Nanobody Design against the Growth Inhibitor PemK

The target is the growth inhibitor PemK from Rhizobiaceae, possibly one domain of the full protein.

Target sequence: MIRIERGSIYTVTAKGAYTGKPRPAIVLQTADLRLESIIVLPLTTDSVEESIVRVGIPPSASNGLRILSYAMCDKISTVPVANLKEKIGRIDDLELKKIEAALLTVLGFSD

Starting nanobody sequence: QVQLQESGGGLVQAGGSLRLSCAASGTIFRNNQVGWYRQAPGKEREFVATITSGGNAGYADSVKGRFTISRDNAKNTVYLQMNSLKPEDTAVYYCAVIRDSMYYSPDDHDYWGQGTQVTVSS

This is the structural model for those sequences.
Amino acid sequence: MIRIERGSIYTVTAKGAYTGKPRPAIVLQTADLRLESIIVLPLTTDSVEESIVRVGIPPSASNGLRILSYAMCDKISTVPVANLKEKIGRIDDLELKKIEAALLTVLGFSD
Amino acid sequence: QVQLQESGGGLVQAGGSLRLSCAASGTIFRNNQVGWYRQAPGKEREFVATITSGGNAGYADSVKGRFTISRDNAKNTVYLQMNSLKPEDTAVYYCAVIRDSMYYSPDDHDYWGQGTQVTVSS
Repeated sequence: MIRIERGSIYTVTAKGAYTGKPRPAIVLQTADLRLESIIVLPLTTDSVEESIVRVGIPPSASNGLRILSYAMCDKISTVPVANLKEKIGRIDDLELKKIEAALLTVLGFSD
Repeated sequence: QVQLQESGGGLVQAGGSLRLSCAASGTIFRNNQVGWYRQAPGKEREFVATITSGGNAGYADSVKGRFTISRDNAKNTVYLQMNSLKPEDTAVYYCAVIRDSMYYSPDDHDYWGQGTQVTVSS
């Protein structure tokens, strides 16, 4: 079984018997849980402004992104592990901490 | 037909400044991120900076604090102000509209300028 680390960016097939173009998502689930599903956070490049629910992630050598992308912190989802196709990179620890802070706010933990 | 055109490159001494411009057609410019990428001899093209249609900027770590990207929507133009230039900034600089965060896709049509040379002498 491949170890899937938090902060890794994978392509994820979204729907149905015919998959569309795989889209990038950030793995949020600890690698210590070995479930058939995995919690991910989708990335988008739609023309949105950075906000409490959209954390901007600029391209880097480590993350494999080509343009400024936004983690959609209001759209946490669970996907089958089999739907993770290709690892394109990993966000750095600072970026992961920003996402974690945003998620705490979105989920009502940060008062 | 030219859809993105860079200008402002040249030779400059280390510590100096240059301002690059990228003029785009209105149909490519509106509602799209416009970014700068660079390619040094023998290296892969790398991200430098990008700016969203709403004015949010992203920078590569190697240029943060030295480079500033801006856009003038009335002129369909994006600028890269490059300060405190170093010899390692020497490259061909390309303006681009890239529509997908992961893939080159023929159907999504990335748009690239022809490039402008920036040479930083020590």

Everything below is computed, not measured: structures come from a prediction model, and its interface score, not a laboratory assay, decides whether a design counts as better or worse. Residues are numbered sequentially along each chain shown.

The first design carries T52S/Y103Q/D110I, one replacement in CDR2 and two in CDR3. It is far inferior to the starting nanobody by the score, so the start remains the current lead. In the start, the binder's D110 forms a salt bridge with the target's R66, while T52 sits loosely near L68 and Y70, and Y103 near R66. The model cannot place the variant reliably, so its new contacts cannot be read. Swapping a charged partner of R66 for greasy isoleucine is a plausible contributor.

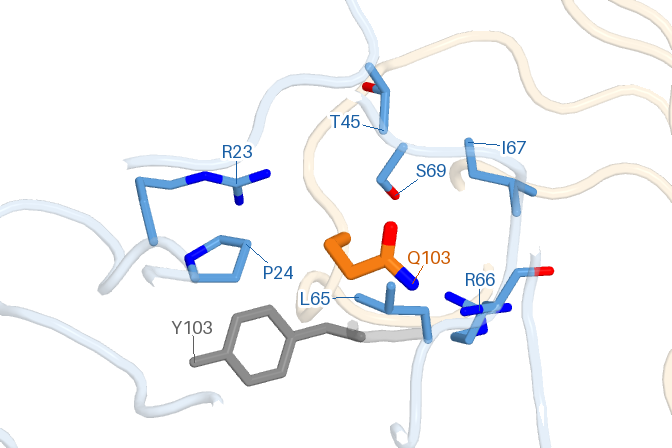
Y103Q, with the old side chain in gray, the new one in orange and target residues including T45, R66 and I67 in blue; the variant is laid onto the earlier design's pose. In every panel, a dashed line is a polar contact in that particular model; only those that persist from model to model count as bonds in the text.

Next comes N56G/Y104K, with one replacement in CDR2 and one in CDR3. The predicted effect is positive, and this design becomes the current lead. N56 had only loose contacts around the target's V48, E49, E50, L68 and Y70; G56 now pairs backbone to backbone with V48. Glycine has no side chain to hold the two chains apart, which may help. K104 stays loosely near R66, as Y104 did, so its share is unclear.

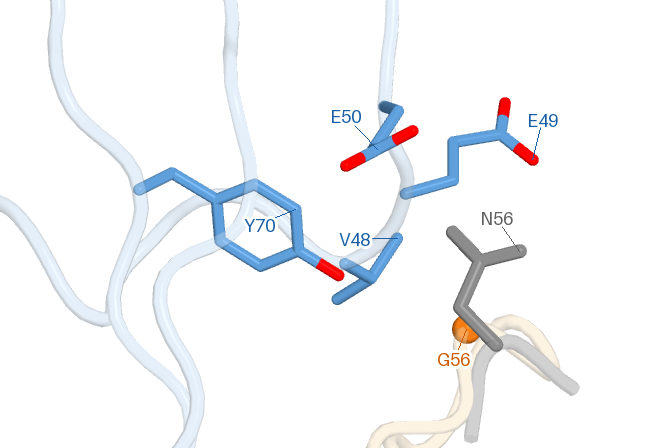
N56G, shown with target residues V48, E49, E50 and Y70.

The design V34I/T50A/D100G touches CDR1, CDR2 and CDR3 in turn. The modelled interaction gets stronger, and all three replacements are carried forward. Position 34 has no steady target contact before or after, and A50 still packs on L68 as T50 did. D100 gives up a salt bridge with the target's K21, and G100 only sits near R66. The pose shifts: T52 now packs on Y70, M102 reaches L43 but leaves T11, and S101 bonds to R66 through its own backbone. The contacts do not fully explain a gain that comes with a lost salt bridge.

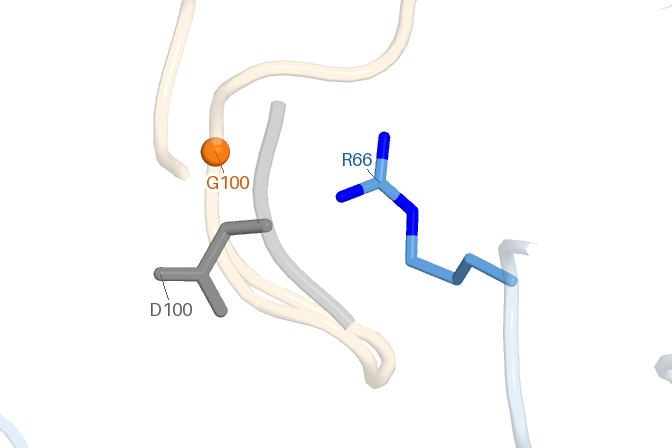
D100G, shown with target residue R66; the old binder is laid onto the new pose.

G58A/S101K/D110S places one replacement in CDR2 and two in CDR3. By the score it is inferior to the current lead, which stays in place. A58 packs on the target's P58 and L68, where G58 had only a loose contact. K101 keeps the backbone hydrogen bond to R66, but S110 loses the salt bridge with that arginine, although the binder's D108 forms one instead. A likely problem is charge: an added lysine and a lost aspartate both make the binder more positive close to K21 and R66.

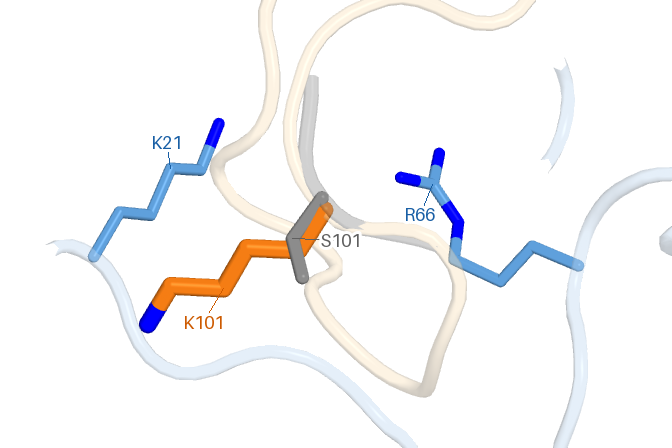
S101K, shown with target residues K21 and R66.

In I98V/S101G/D110G, all three replacements fall in CDR3. The result is a large predicted loss, and the lead does not change. V98 still packs on I67, as I98 did. G101, however, loses the backbone hydrogen bond to R66, and G110 loses the salt bridge with the same residue. Two links to R66 vanish together, which may account for much of the drop, though the shorter side chain at 98 could add to it.

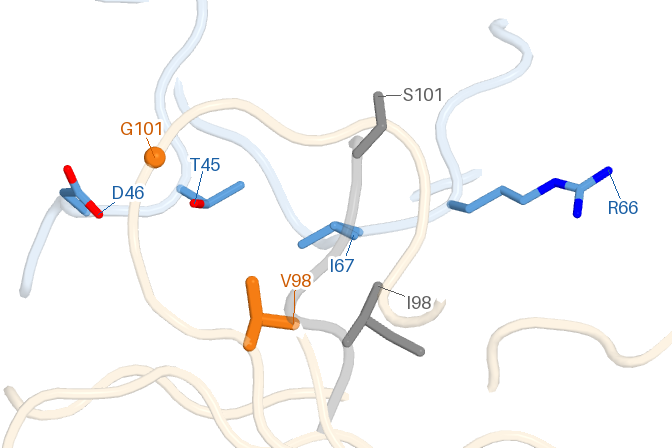
I98V and S101G, shown with target residues T45, D46, R66 and I67.

Q33L/T52Y/A57L changes one residue in CDR1 and two in CDR2. The modelled interaction gets much weaker, so none of these replacements is kept. Q33 packs on I67 and L68, and its side chain bonds to the backbone of L68; L33 only packs on I67. Y52 packs on T45, V48 and I67 and bonds to the backbone of L68, but it gives up T52's bond to the backbone of V48 and its packing on Y70. L57 merely sits near V48. The whole pose shifts, perhaps because the larger side chains in CDR2 need more room.

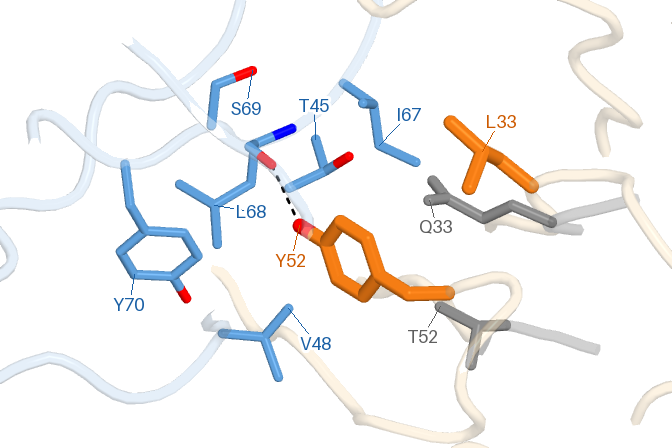
T52Y and Q33L, shown with target residues including V48, I67, L68 and Y70; the old binder is laid onto the new pose.

The next design, Y59D/S101D/D110S, has one replacement in CDR2 and two in CDR3. It is inferior by the score, and the current lead holds. D101 looks attractive on its own: it forms salt bridges with K21 and R23 and keeps the backbone bond to R66. S110, in contrast, has no steady contact where D110 held R66, and Q33 no longer packs on I67. D59 stays loosely by the target's P58, like Y59. A negative charge gained at 101 may not make up for the one lost at 110.

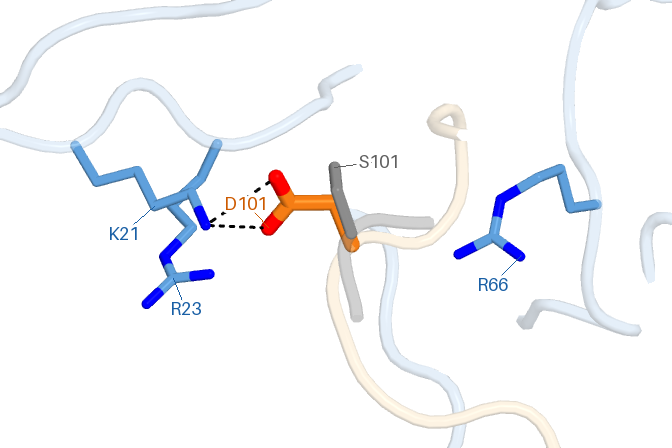
S101D, shown with target residues K21, R23 and R66.

A50M/G56W/Y59I lies entirely in CDR2. The predicted effect is strongly negative, and the lead carries on unchanged. M50 packs on both I67 and L68, and W56 packs on V48 and E49, so side-chain contact actually increases here. Yet the backbone pairing between G56 and V48 is gone, T52 no longer packs on Y70, and I59 loses its loose contact with P58. Bulk at 56 may be what pushes the two backbones apart.

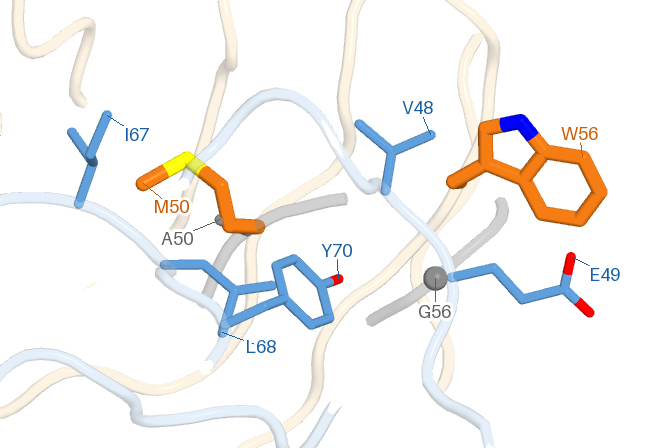
G56W and A50M, shown with target residues V48, E49, I67, L68 and Y70.

S53R/G55P/S101D makes two replacements in CDR2 and one in CDR3. This design is superior by the score and becomes the new current lead. S53 had no steady contact; the side chain of R53 bonds to the backbone of the target's D46 and packs on V48. P55 packs on E49, where G55 only sat near V48. D101 packs on K21 and forms a salt bridge with it, while keeping the backbone bond to R66. Opposite charges at 101 and K21 offer a plausible reason, this time with D110 intact.

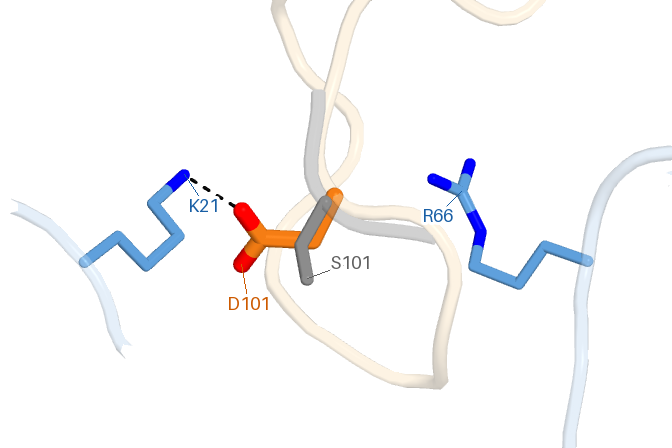
S101D, shown with target residues K21 and R66.

With G56L/Y59L/D110R, two replacements sit in CDR2 and one in CDR3. The design is far inferior by the score and is set aside. L56 packs on S47, E49, E50 and Y70, and its backbone bonds to Y70, but the pairing with V48 is lost. R110 is left loosely near R66, and D101 loses its backbone bond to that residue. L59 remains loosely near P58. Putting arginine opposite arginine replaces attraction with repulsion, a likely part of the loss.

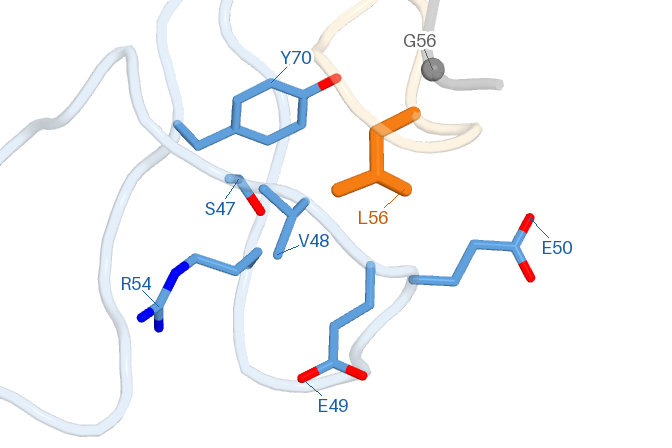
G56L, shown with target residues including S47, V48, E49, E50 and Y70.

D101S/M102I replaces two neighbours in CDR3. A predicted loss follows, and the current lead keeps both original residues. S101 retains the backbone bond to R66 but has no salt bridge with K21. I102 still packs on P24, T45 and I67 and still pairs with the backbone of R66, but no longer reaches L43 or T44. The missing negative charge near K21 is one likely cause; the stiffer, branched side chain at 102 may be another.

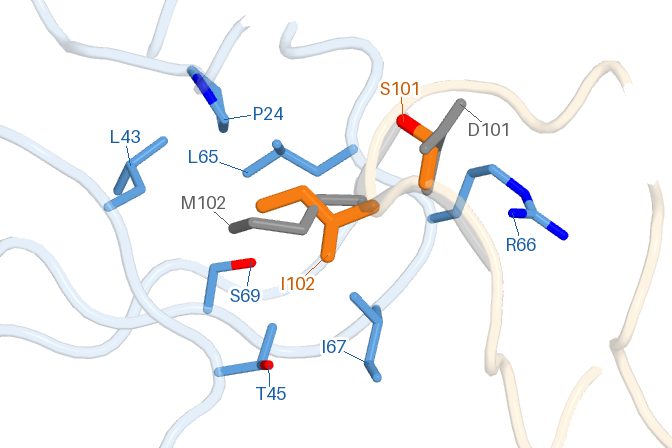
M102I and D101S, shown with target residues including P24, L43, T45, R66 and I67.

Y59S/Y103D pairs a CDR2 replacement with one in CDR3. The modelled interaction gets weaker, so the lead is unchanged. S59 keeps only a loose contact with P58, as before. Y103 packs on the target's T11 and I88; D103 instead lies close to E86, which carries the same charge. M102 also loses L43, T44 and its backbone pairing with R66. Trading an aromatic ring for a charge that E86 repels is a reasonable explanation.

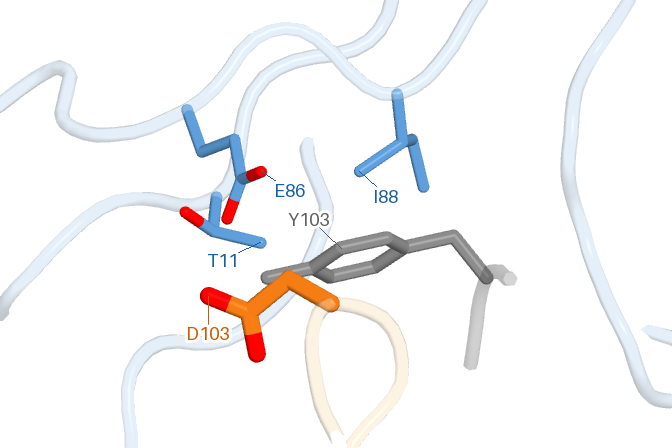
Y103D, shown with target residues T11, E86 and I88; the old binder is laid onto the new pose.

In G56R/A57S/Y103M, two CDR2 positions and one CDR3 position change. The predicted effect is negative, despite a long list of new contacts. R56 forms a salt bridge with E50, bonds to S47 and to the backbone of the target's R54, and packs on S47, E49, E50 and Y70. In exchange, the backbone pairing with V48 disappears and P55 leaves E49. S57 behaves like A57, and M103 packs on P24 and I88 rather than T11 and I88. The contacts alone do not settle why the balance is unfavourable.

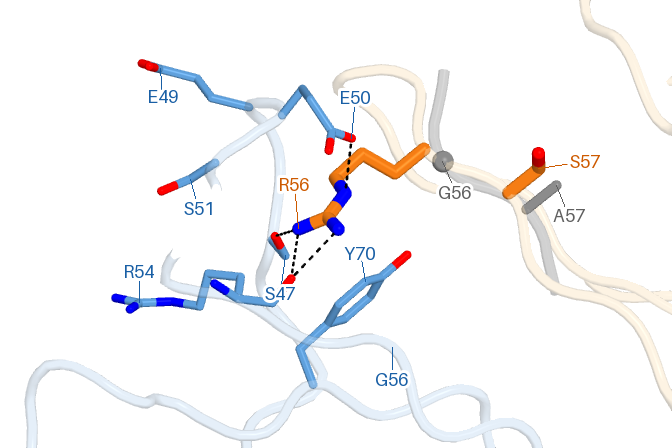
G56R and A57S, shown with target residues including S47, E49, E50, R54 and Y70.

I98G/M102Y/Y103F rebuilds three CDR3 positions. This gives a large predicted loss, and the current lead stands. G98 barely reaches I67, where I98 packed. Y102 packs on P24, T45 and L65 but drops the backbone pairing with R66. F103 does well locally, packing on T11, P24 and I88. Elsewhere, D110 loses its salt bridge with R66 and D101 its backbone bond there. Removing the greasy side chain at 98 probably hurts, though the larger residue at 102 could be just as important.

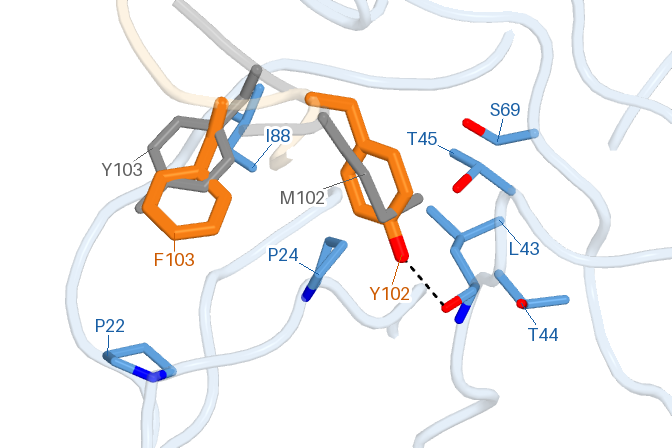
M102Y and Y103F, shown with target residues including P24, L43, T44, T45 and I88.

G54R/Y103S combines a CDR2 replacement with one in CDR3. It proves inferior by the score and is not carried forward. The binder's R54 packs on V48, which G54 only approached, but R53 stops packing there. S103 keeps a loose contact with I88 and none with T11, while D101 loses its salt bridge with K21 and M102 leaves L43. Serine is too small and polar to replace the tyrosine ring, which may explain part of the loss.

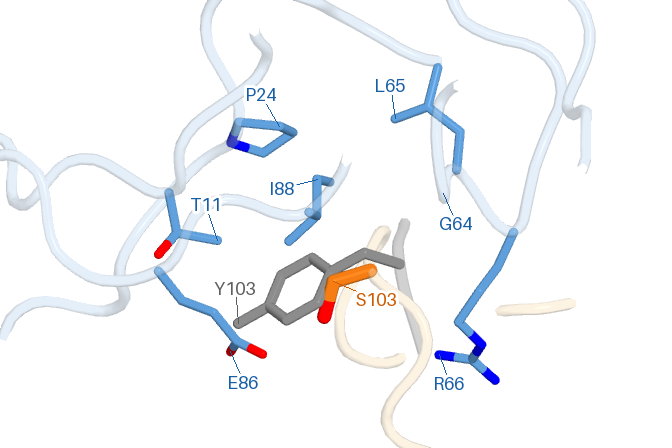
Y103S, shown with target residues including T11, P24, R66, E86 and I88.

Q33G/P55E/G100V changes one residue in each of the three CDRs. The modelled interaction becomes far weaker, and the lead remains. Before the change, Q33 packs on I67 and L68 and bonds to the backbone of L68, P55 packs on E49, and G100 lies loosely near R66. No trustworthy placement emerges for the variant, so nothing can be said about its contacts. Glycine at 33 has no side chain with which to do glutamine's work, and that is a likely contributor.

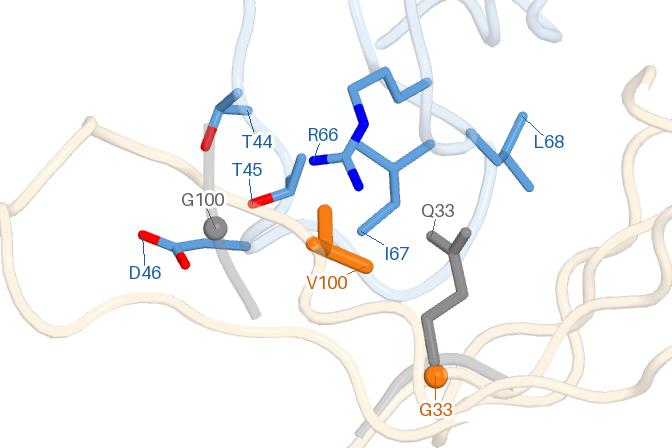
Q33G and G100V, shown with target residues including D46, R66, I67 and L68; the variant is laid onto the earlier design's pose.

R53S/P55L/K104E alters two CDR2 residues and one in CDR3. A predicted loss results, leaving the current lead as it was. S53 bonds to S47 but gives up R53's bond to the backbone of D46 and its packing on V48. L55 has no steady contact, whereas P55 packed on E49. E104 gains a backbone bond to R66 but places its negative charge close to E86. That repulsion, together with the weaker hold from CDR2, may outweigh the new bond.

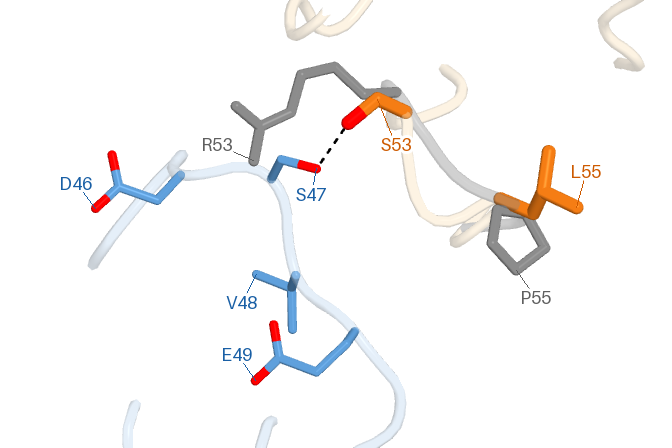
R53S and P55L, shown with target residues D46, S47, V48 and E49.

The overall best is therefore the design that combines N56G/Y104K, V34I/T50A/D100G and S53R/G55P/S101D. By the score it is far superior to the starting nanobody.

Best design sequence: QVQLQESGGGLVQAGGSLRLSCAASGTIFRNNQIGWYRQAPGKEREFVAAITRGPGAGYADSVKGRFTISRDNAKNTVYLQMNSLKPEDTAVYYCAVIRGDMYKSPDDHDYWGQGTQVTVSS

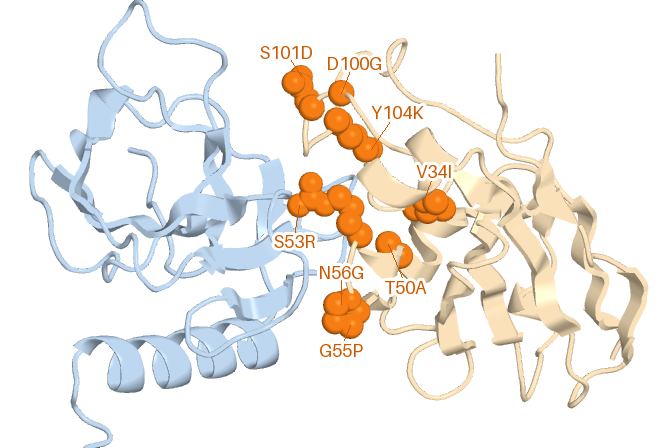
The whole final complex, with the target in pale blue, the binder in pale orange and the side chains that differ from the start as orange spheres.

What does this target want from a binder? Every design joined several replacements, so these lessons are what the predictions favor, not proof for any single residue.

The target's K21 and R66 call for negative charge. Keep aspartate at 110, since every design that replaced it scored worse, and favor aspartate at 101 while 110 is intact. Avoid adding positive charge there. Near E86, avoid negative charge at 103 and 104.

Along V48, favor glycine at 56: tryptophan, leucine and arginine all gained side-chain contacts but lost the backbone pairing, and all scored worse. Arginine at 53 and proline at 55 suit the neighbouring stretch, though they arrived together.

Around I67 and L68, favor glutamine at 33, which both packs and hydrogen-bonds, isoleucine at 98 and a small residue such as alanine at 50. Threonine at 52 serves V48 and Y70 better than the larger tyrosine appears to.

Methionine at 102 fills the pocket-side contacts from P24 to I67, and tyrosine at 103 covers T11 and I88. Small or charged residues look poor at 103; phenylalanine packs well, but its companions leave its value open. Position 59 touches little, and its role stays unclear. Above all, more contacts do not guarantee a better score: a new side chain should not cost the backbone pairing or the salt bridges already in place.